Interviewer: The target is a thioredoxin family protein from Moraxella: MSNYLSSQTLKALDQLLDDRHALSRLPKETYQHIYAQILATLGVTNKGWYLLGTEGCHLCHNIQAIIEHALAMTAVPIVFRVLDLADSQDEALIDALGVSIPILLTQDQMMLYPFGLMDVMNLLKSSAVKPWIV

The starting design is a 72-residue minibinder: RRAFERRVARSPRASRSLRAVLGDPRLRRQLEARLDALEAIDPSSPEGRERFGRALRHSVIFINHGAALLAQ

Computed backbone of the complex, before any changes:
Amino acid sequence: MSNYLSSQTLKALDQLLDDRHALSRLPKETYQHIYAQILATLGVTNKGWYLLGTEGCHLCHNIQAIIEHALAMTAVPIVFRVLDLADSQDEALIDALGVSIPILLTQDQMMLYPFGLMDVMNLLKSSAVKPWIV
Amino acid sequence: RRAFERRVARSPRASRSLRAVLGDPRLRRQLEARLDALEAIDPSSPEGRERFGRALRHSVIFINHGAALLAQ
Repeated sequence: MSNYLSSQTLKALDQLLDDRHALSRLPKETYQHIYAQILATLGVTNKGWYLLGTEGCHLCHNIQAIIEHALAMTAVPIVFRVLDLADSQDEALIDALGVSIPILLTQDQMMLYPFGLMDVMNLLKSSAVKPWIV
Repeated sequence: RRAFERRVARSPRASRSLRAVLGDPRLRRQLEARLDALEAIDPSSPEGRERFGRALRHSVIFINHGAALLAQ
């Protein structure tokens, strides 16, 4: 498991950060590879929902509370963890994502701030229509 | 402080973020406090080196996040 993003993944990530709609056009497997690589730089291999932020980020704390509230309202058992971007050794990752925190990473999509409760609820509704089993 | 400047210089985005943050008095003071704390960390032990590295990464994240907030 690499502690660094591949050059291909970093290039794709830079494009996604410049164009939020580009993410919805990615093949599912391509996104899931990016998801796994980002988490690997943070020492994470388990599937789930992850909020990327950093210590001292008030927006990150507010978004965490919104996500926790939304998850409490659903019957779906989703593993949710908060991660600190500073725990990654990958300087390119930090520079690419640091401008967009808080970021919600799920297996289905990456959600860049700004987003709020309705966005999270819509994501959960989409997941509930498609069984998330795995 | 010197490691921070070298790290930021490697990234055009981080360099732009630093300039934006230094132009805002409140964020500049917060950055100065972070850099003072960074200088106080003794990196001679493995634990100290990790604390220093993490604090350095936090400071870079701070300027990138701060610059993004200023652009709103």

How does it sit?

Designer: Mostly on its helix 4. There, I61 rests against the target's T54, L85, A86 and I94, while N64, H65 and A68 cover the area around target C57, V99 and I101. The binder's R54, R57 and H58 meet a more polar patch, including E55, D84, D87 and Q89. Earlier in the chain, R7, R10, S11 and R13 engage the target's acidic E91 and D95. All structures and outcomes here are computed, not measured.

Interviewer: What does N64L do in the first round?

Designer: It is expected to help, and becomes the current lead. Asparagine hydrogen-bonds to the target's D95. Leucine gives that up, keeps contact with G98 and V99, and adds I94. This largely nonpolar spot probably rewards hydrophobic packing more than a hydrogen bond that water could also supply.

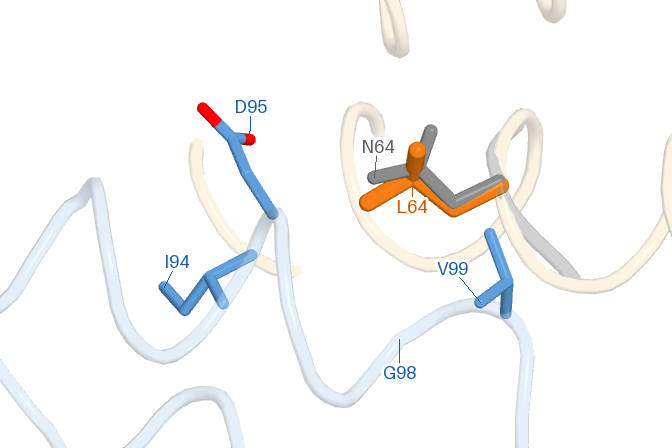
N64L near target I94, D95, G98 and V99, with the old side chain gray, the new one orange and target residues blue. Only one of the repeated predictions is pictured each time, with dashes for its possible hydrogen bonds; the text goes by what most predictions agree on, which may be fewer bonds.

Interviewer: And F52H+S59N on top of that?

Designer: A predicted gain, so both carry forward. Neither helix 4 position holds a contact with the target, before or after. Nearby, binder R54 picks up target A86, while binder H58 trades contacts with D84 and A86 for packing on T54 and a bond to E55's backbone. The effect may be indirect, and neither mutation can be credited alone.

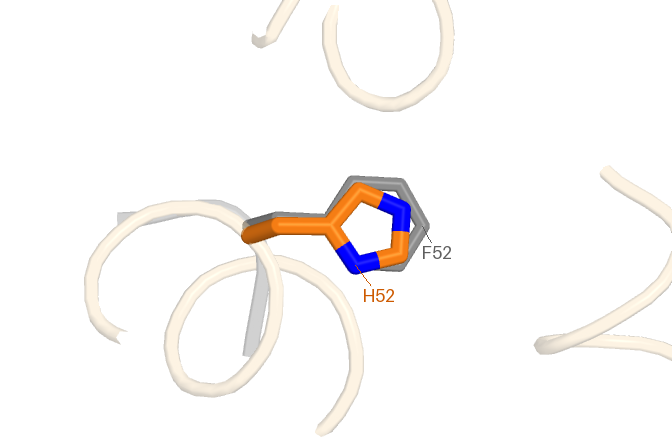
F52H, with no target residue close enough to draw.

Interviewer: What about R1G?

Designer: It is superior by the score and joins the current lead. Neither residue at this loop end stays in touch with the target, so the contacts don't explain why.

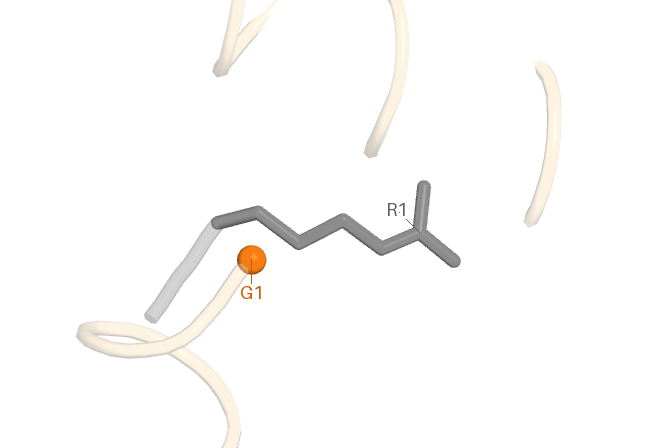
R1G, with no target residue within drawing range.

Interviewer: How does R57E+A68Q fare?

Designer: It brings a large predicted loss. R57 had hydrogen-bonded to target Q89 and the backbone of A86 and S88, and A68 lay against V99. Now the binder sits differently, with E57 at target C57 and I101, and Q68 bonding to A86 and D87. An acidic surface may repel glutamate, but either mutation could drive the shift.

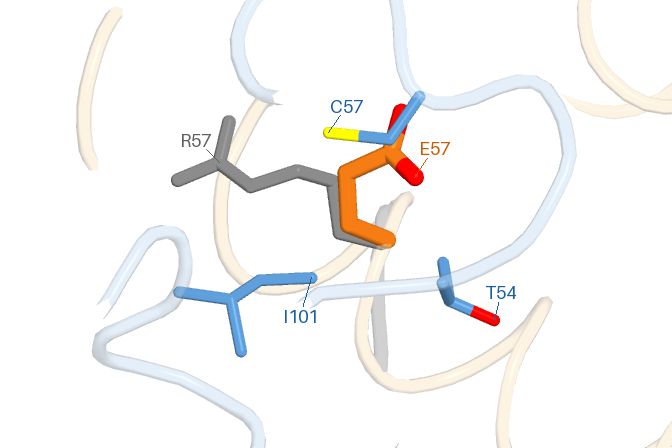
R57E near target T54, C57 and I101, with the old binder laid onto the new pose.

Interviewer: And R57G by itself?

Designer: The prediction is essentially unchanged, so the lead stays. Glycine loses the arginine's hydrogen bonds and only grazes target A86 and I94. New contacts may compensate: binder R13 reaches target D14 and A96, and binder V60 meets I94. Even a well-connected residue can be replaceable.

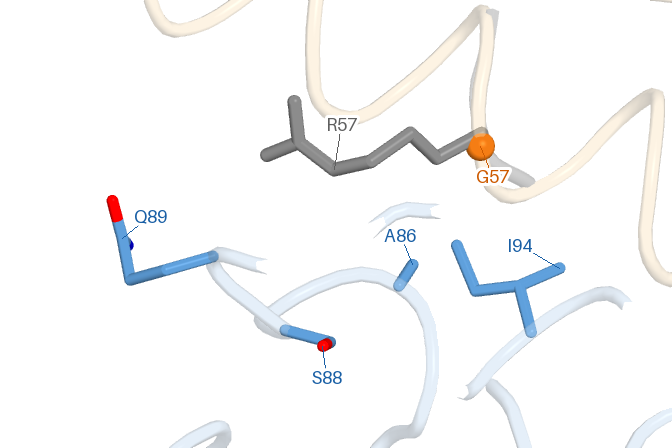
R57G beside target A86, S88, Q89 and I94.

Interviewer: What comes of R6E+N59A?

Designer: It scores level with the lead and isn't kept. Neither position engages the target in either form, and binder H58 loses its hydrogen bond to target T54 at no evident cost.

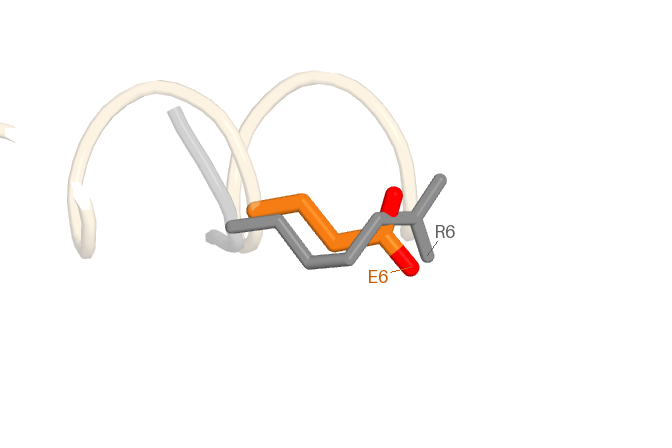
R6E, with no target residue near enough to show.

Interviewer: How about R57S+L64N?

Designer: That pair is expected to hurt. Serine touches target A86 but makes none of the arginine's hydrogen bonds, and asparagine loses the leucine's contact with I94. Since glycine is tolerated at 57 and leucine alone outscores asparagine at 64, the reversion is the likelier cause.

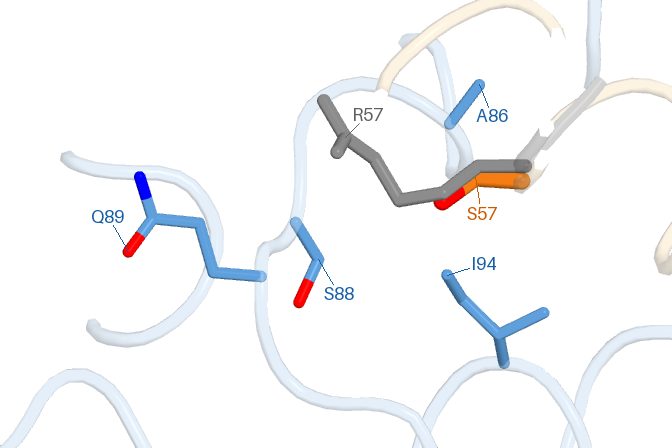
R57S beside target A86, S88, Q89 and I94.

Interviewer: What does L69I change?

Designer: Little, by the score. Isoleucine on helix 4 settles against the target's L59, which leucine only brushes, but the closer fit earns it no place in the lead.

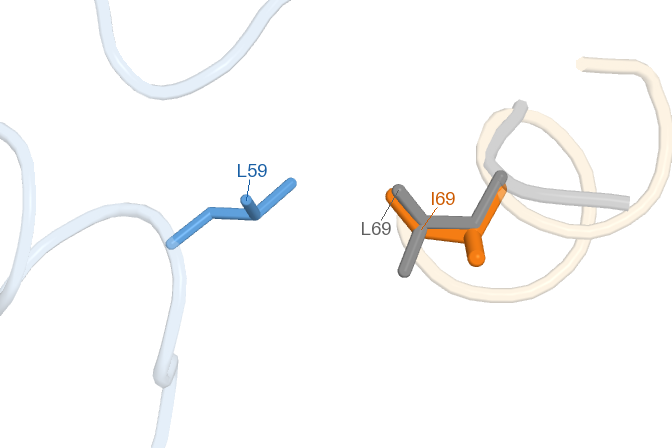
L69I next to target L59.

Interviewer: And L69M?

Designer: Another predicted tie. Flexible methionine also lies against target L59, suggesting that extra nonpolar contact here is worth little.

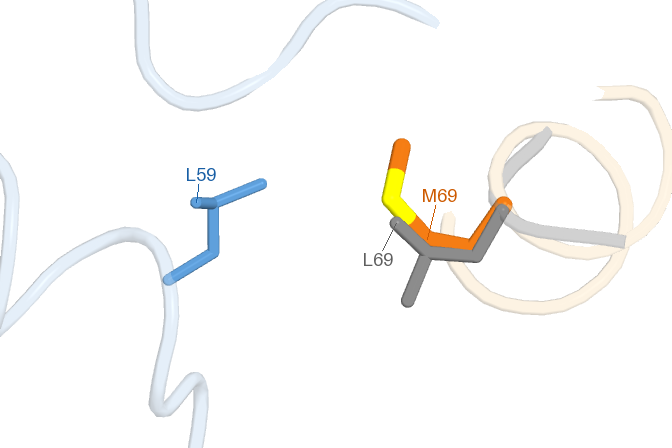
L69M next to target L59.

Interviewer: What happens with Q72F?

Designer: It is expected neither to help nor to hurt. Glutamine at the binder's tail has no lasting contact, and phenylalanine merely skims target P114, probably burying too little to matter.

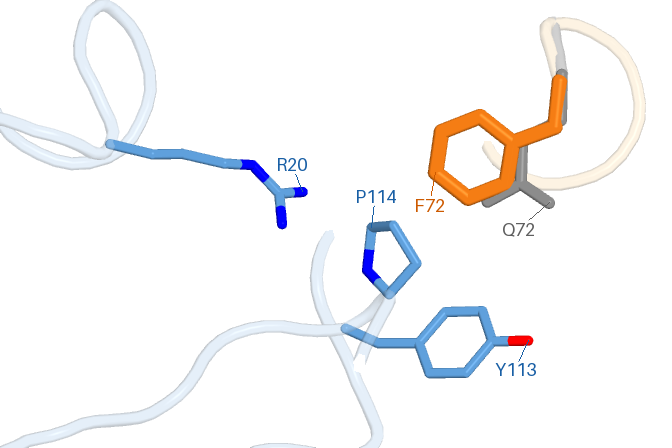
Q72F near target R20, Y113 and P114.

Interviewer: How does R7Y+H65R compare?

Designer: It is far inferior by the score. On helix 1, tyrosine still leans on target E91 but loses the bond to its backbone and the salt bridges to E91 and D95. R65 gains hydrogen bonds to the backbone of target V99 and I101 but leaves C57. Binder R57 also releases Q89. Lost charge pairing is a plausible cause, though the mutations aren't separated.

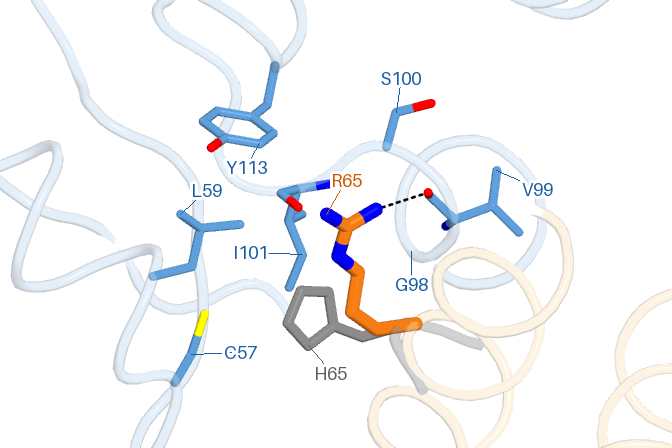
H65R among target C57, L59, G98, V99, S100, I101 and Y113.

Interviewer: What about the reversion H52F?

Designer: No real change is predicted, so H52 stays. Neither ring has a stable target contact. Histidine therefore seems unnecessary for the earlier F52H+S59N gain, although N59 also looks replaceable, given R6E+N59A.

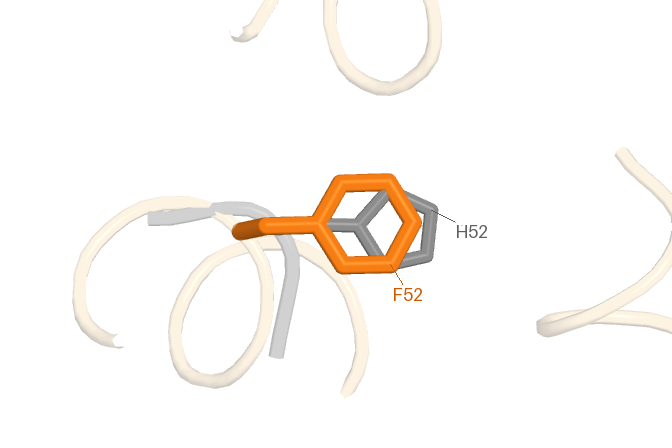
H52F, with no target residue close enough to appear.

Interviewer: And R13A+L64Y?

Designer: The score comes out about even, and the lead stands. Alanine on helix 2 drops the arginine's contacts with target D95 and V99. Tyrosine keeps the leucine's partners and adds packing and a hydrogen bond with D95, while binder S11 and R57 lose their bonds to D95 and Q89. Gains and losses may cancel.

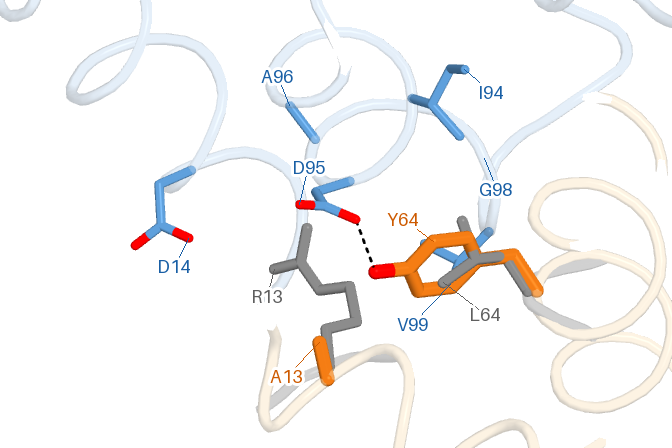
L64Y and R13A with target D14, I94, D95, A96, G98 and V99.

Interviewer: What does R54K do?

Designer: It is predicted to be neutral. Arginine forms salt bridges with target E55, D84 and D87, whereas lysine keeps only D87 and rests on A86. Binder H58 also loses its bond to T54. The wider charge network appears dispensable, perhaps because water competes for it.

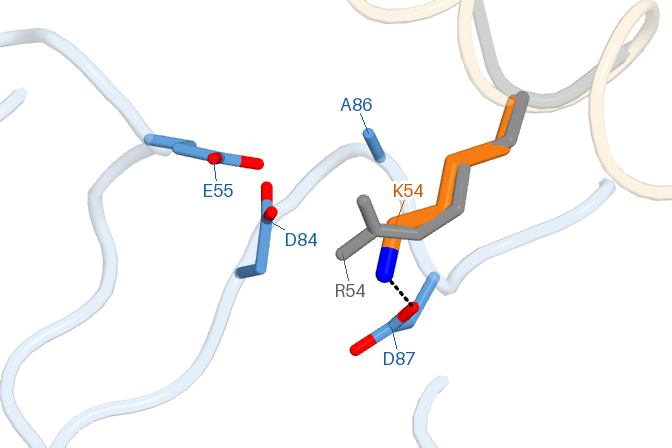
R54K facing target E55, D84, A86 and D87.

Interviewer: And R54N+L69R?

Designer: Again, neither superior nor inferior by the score. Asparagine gives up the salt bridges and scarcely reaches target A86 and D87. Meanwhile R69 lies along target L59, and binder H58 gains packing with D84, which could offset a loss.

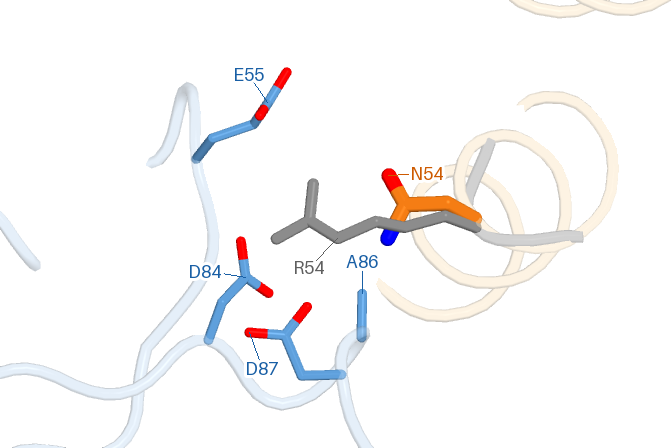
R54N facing target E55, D84, A86 and D87.

Interviewer: How does the round with R7V+R10V go?

Designer: It gives a predicted loss. These helix 1 positions lose their salt bridges to target E91 and D95, with V7 out of contact and V10 simply touching E91. Binder S11 and R13 add contacts, while R54 lets go of target E55 and R57 of Q89. As with R7Y+H65R, removing positive charge opposite those acids looks costly.

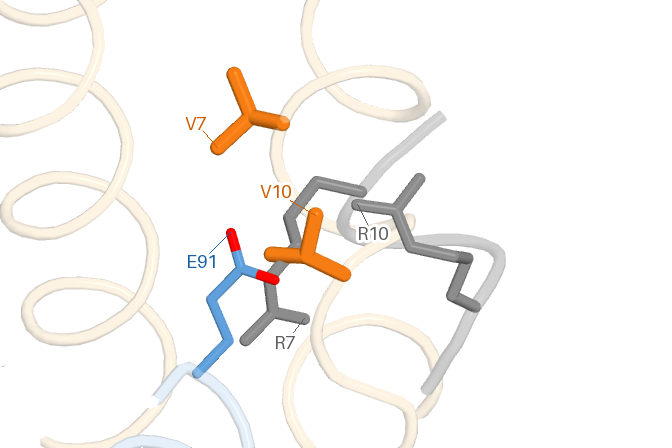
R7V and R10V near target E91, with the old binder laid onto the new pose.

Interviewer: What about R54M+V60A?

Designer: The computed result matches the lead. Methionine contacts target A86 without salt bridges, and alanine loses the valine's faint touch on I94 and D95. Hydrogen bonds from binder R7 to E91's backbone and from H58 to T54 also go. Position 54 again seems not to need a charge.

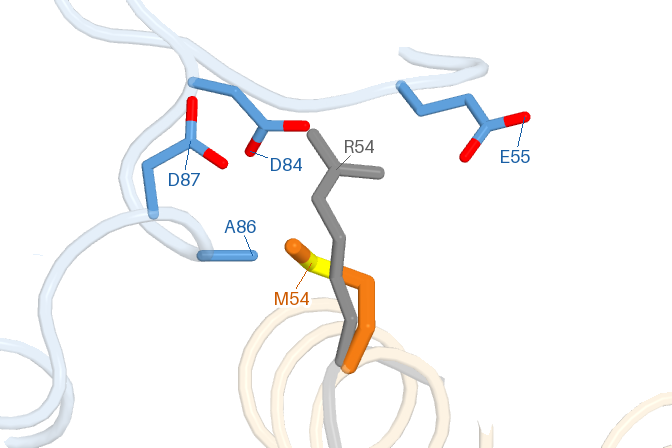
R54M facing target E55, D84, A86 and D87.

Interviewer: And R10K?

Designer: The prediction holds steady, and R10 stays. Lysine preserves the salt bridge to target E91, so either positive side chain appears to serve.

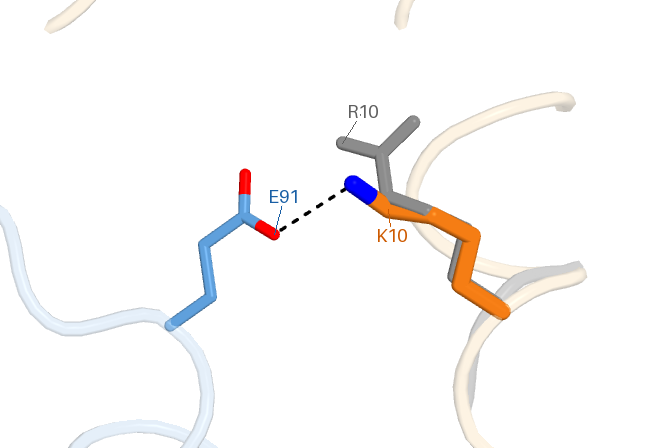
R10K beside target E91.

Interviewer: Which design is best overall?

Designer: The one carrying R1G+F52H+S59N+N64L. It is far superior to the start by the score, and its interface is predicted with confidence: GRAFERRVARSPRASRSLRAVLGDPRLRRQLEARLDALEAIDPSSPEGRERHGRALRHNVIFILHGAALLAQ

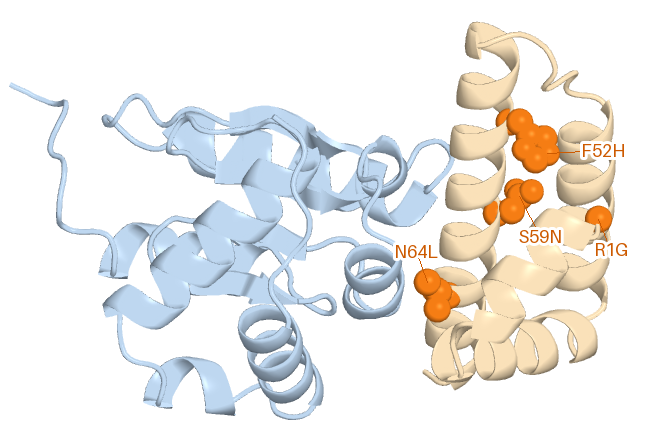
The final complex, with the target pale blue, the binder pale orange and side chains that differ from the start as orange spheres.

Interviewer: So what does this target want from a binder?

Designer: The predictions favor a sizeable hydrophobic side chain at binder position 64, against target I94, G98 and V99. Leucine is the best supported, with tyrosine tolerated alongside R13A. They also favor positive charge opposite target E91 and D95: arginine at 7, though it is never changed alone, and arginine or lysine at 10. The binder's nonpolar I61 and hydrogen-bonding H58 sit centrally but are never varied. Positions 54, 57, 69 and 72 leave room for choice, while the gains from mutations outside the interface have no direct explanation.

The predictions argue against returning to asparagine at 64 or stripping helix 1 of its salt bridges. They also suggest caution with an acid at 57 or larger replacements for H65 and A68, although those warnings all come from paired mutations.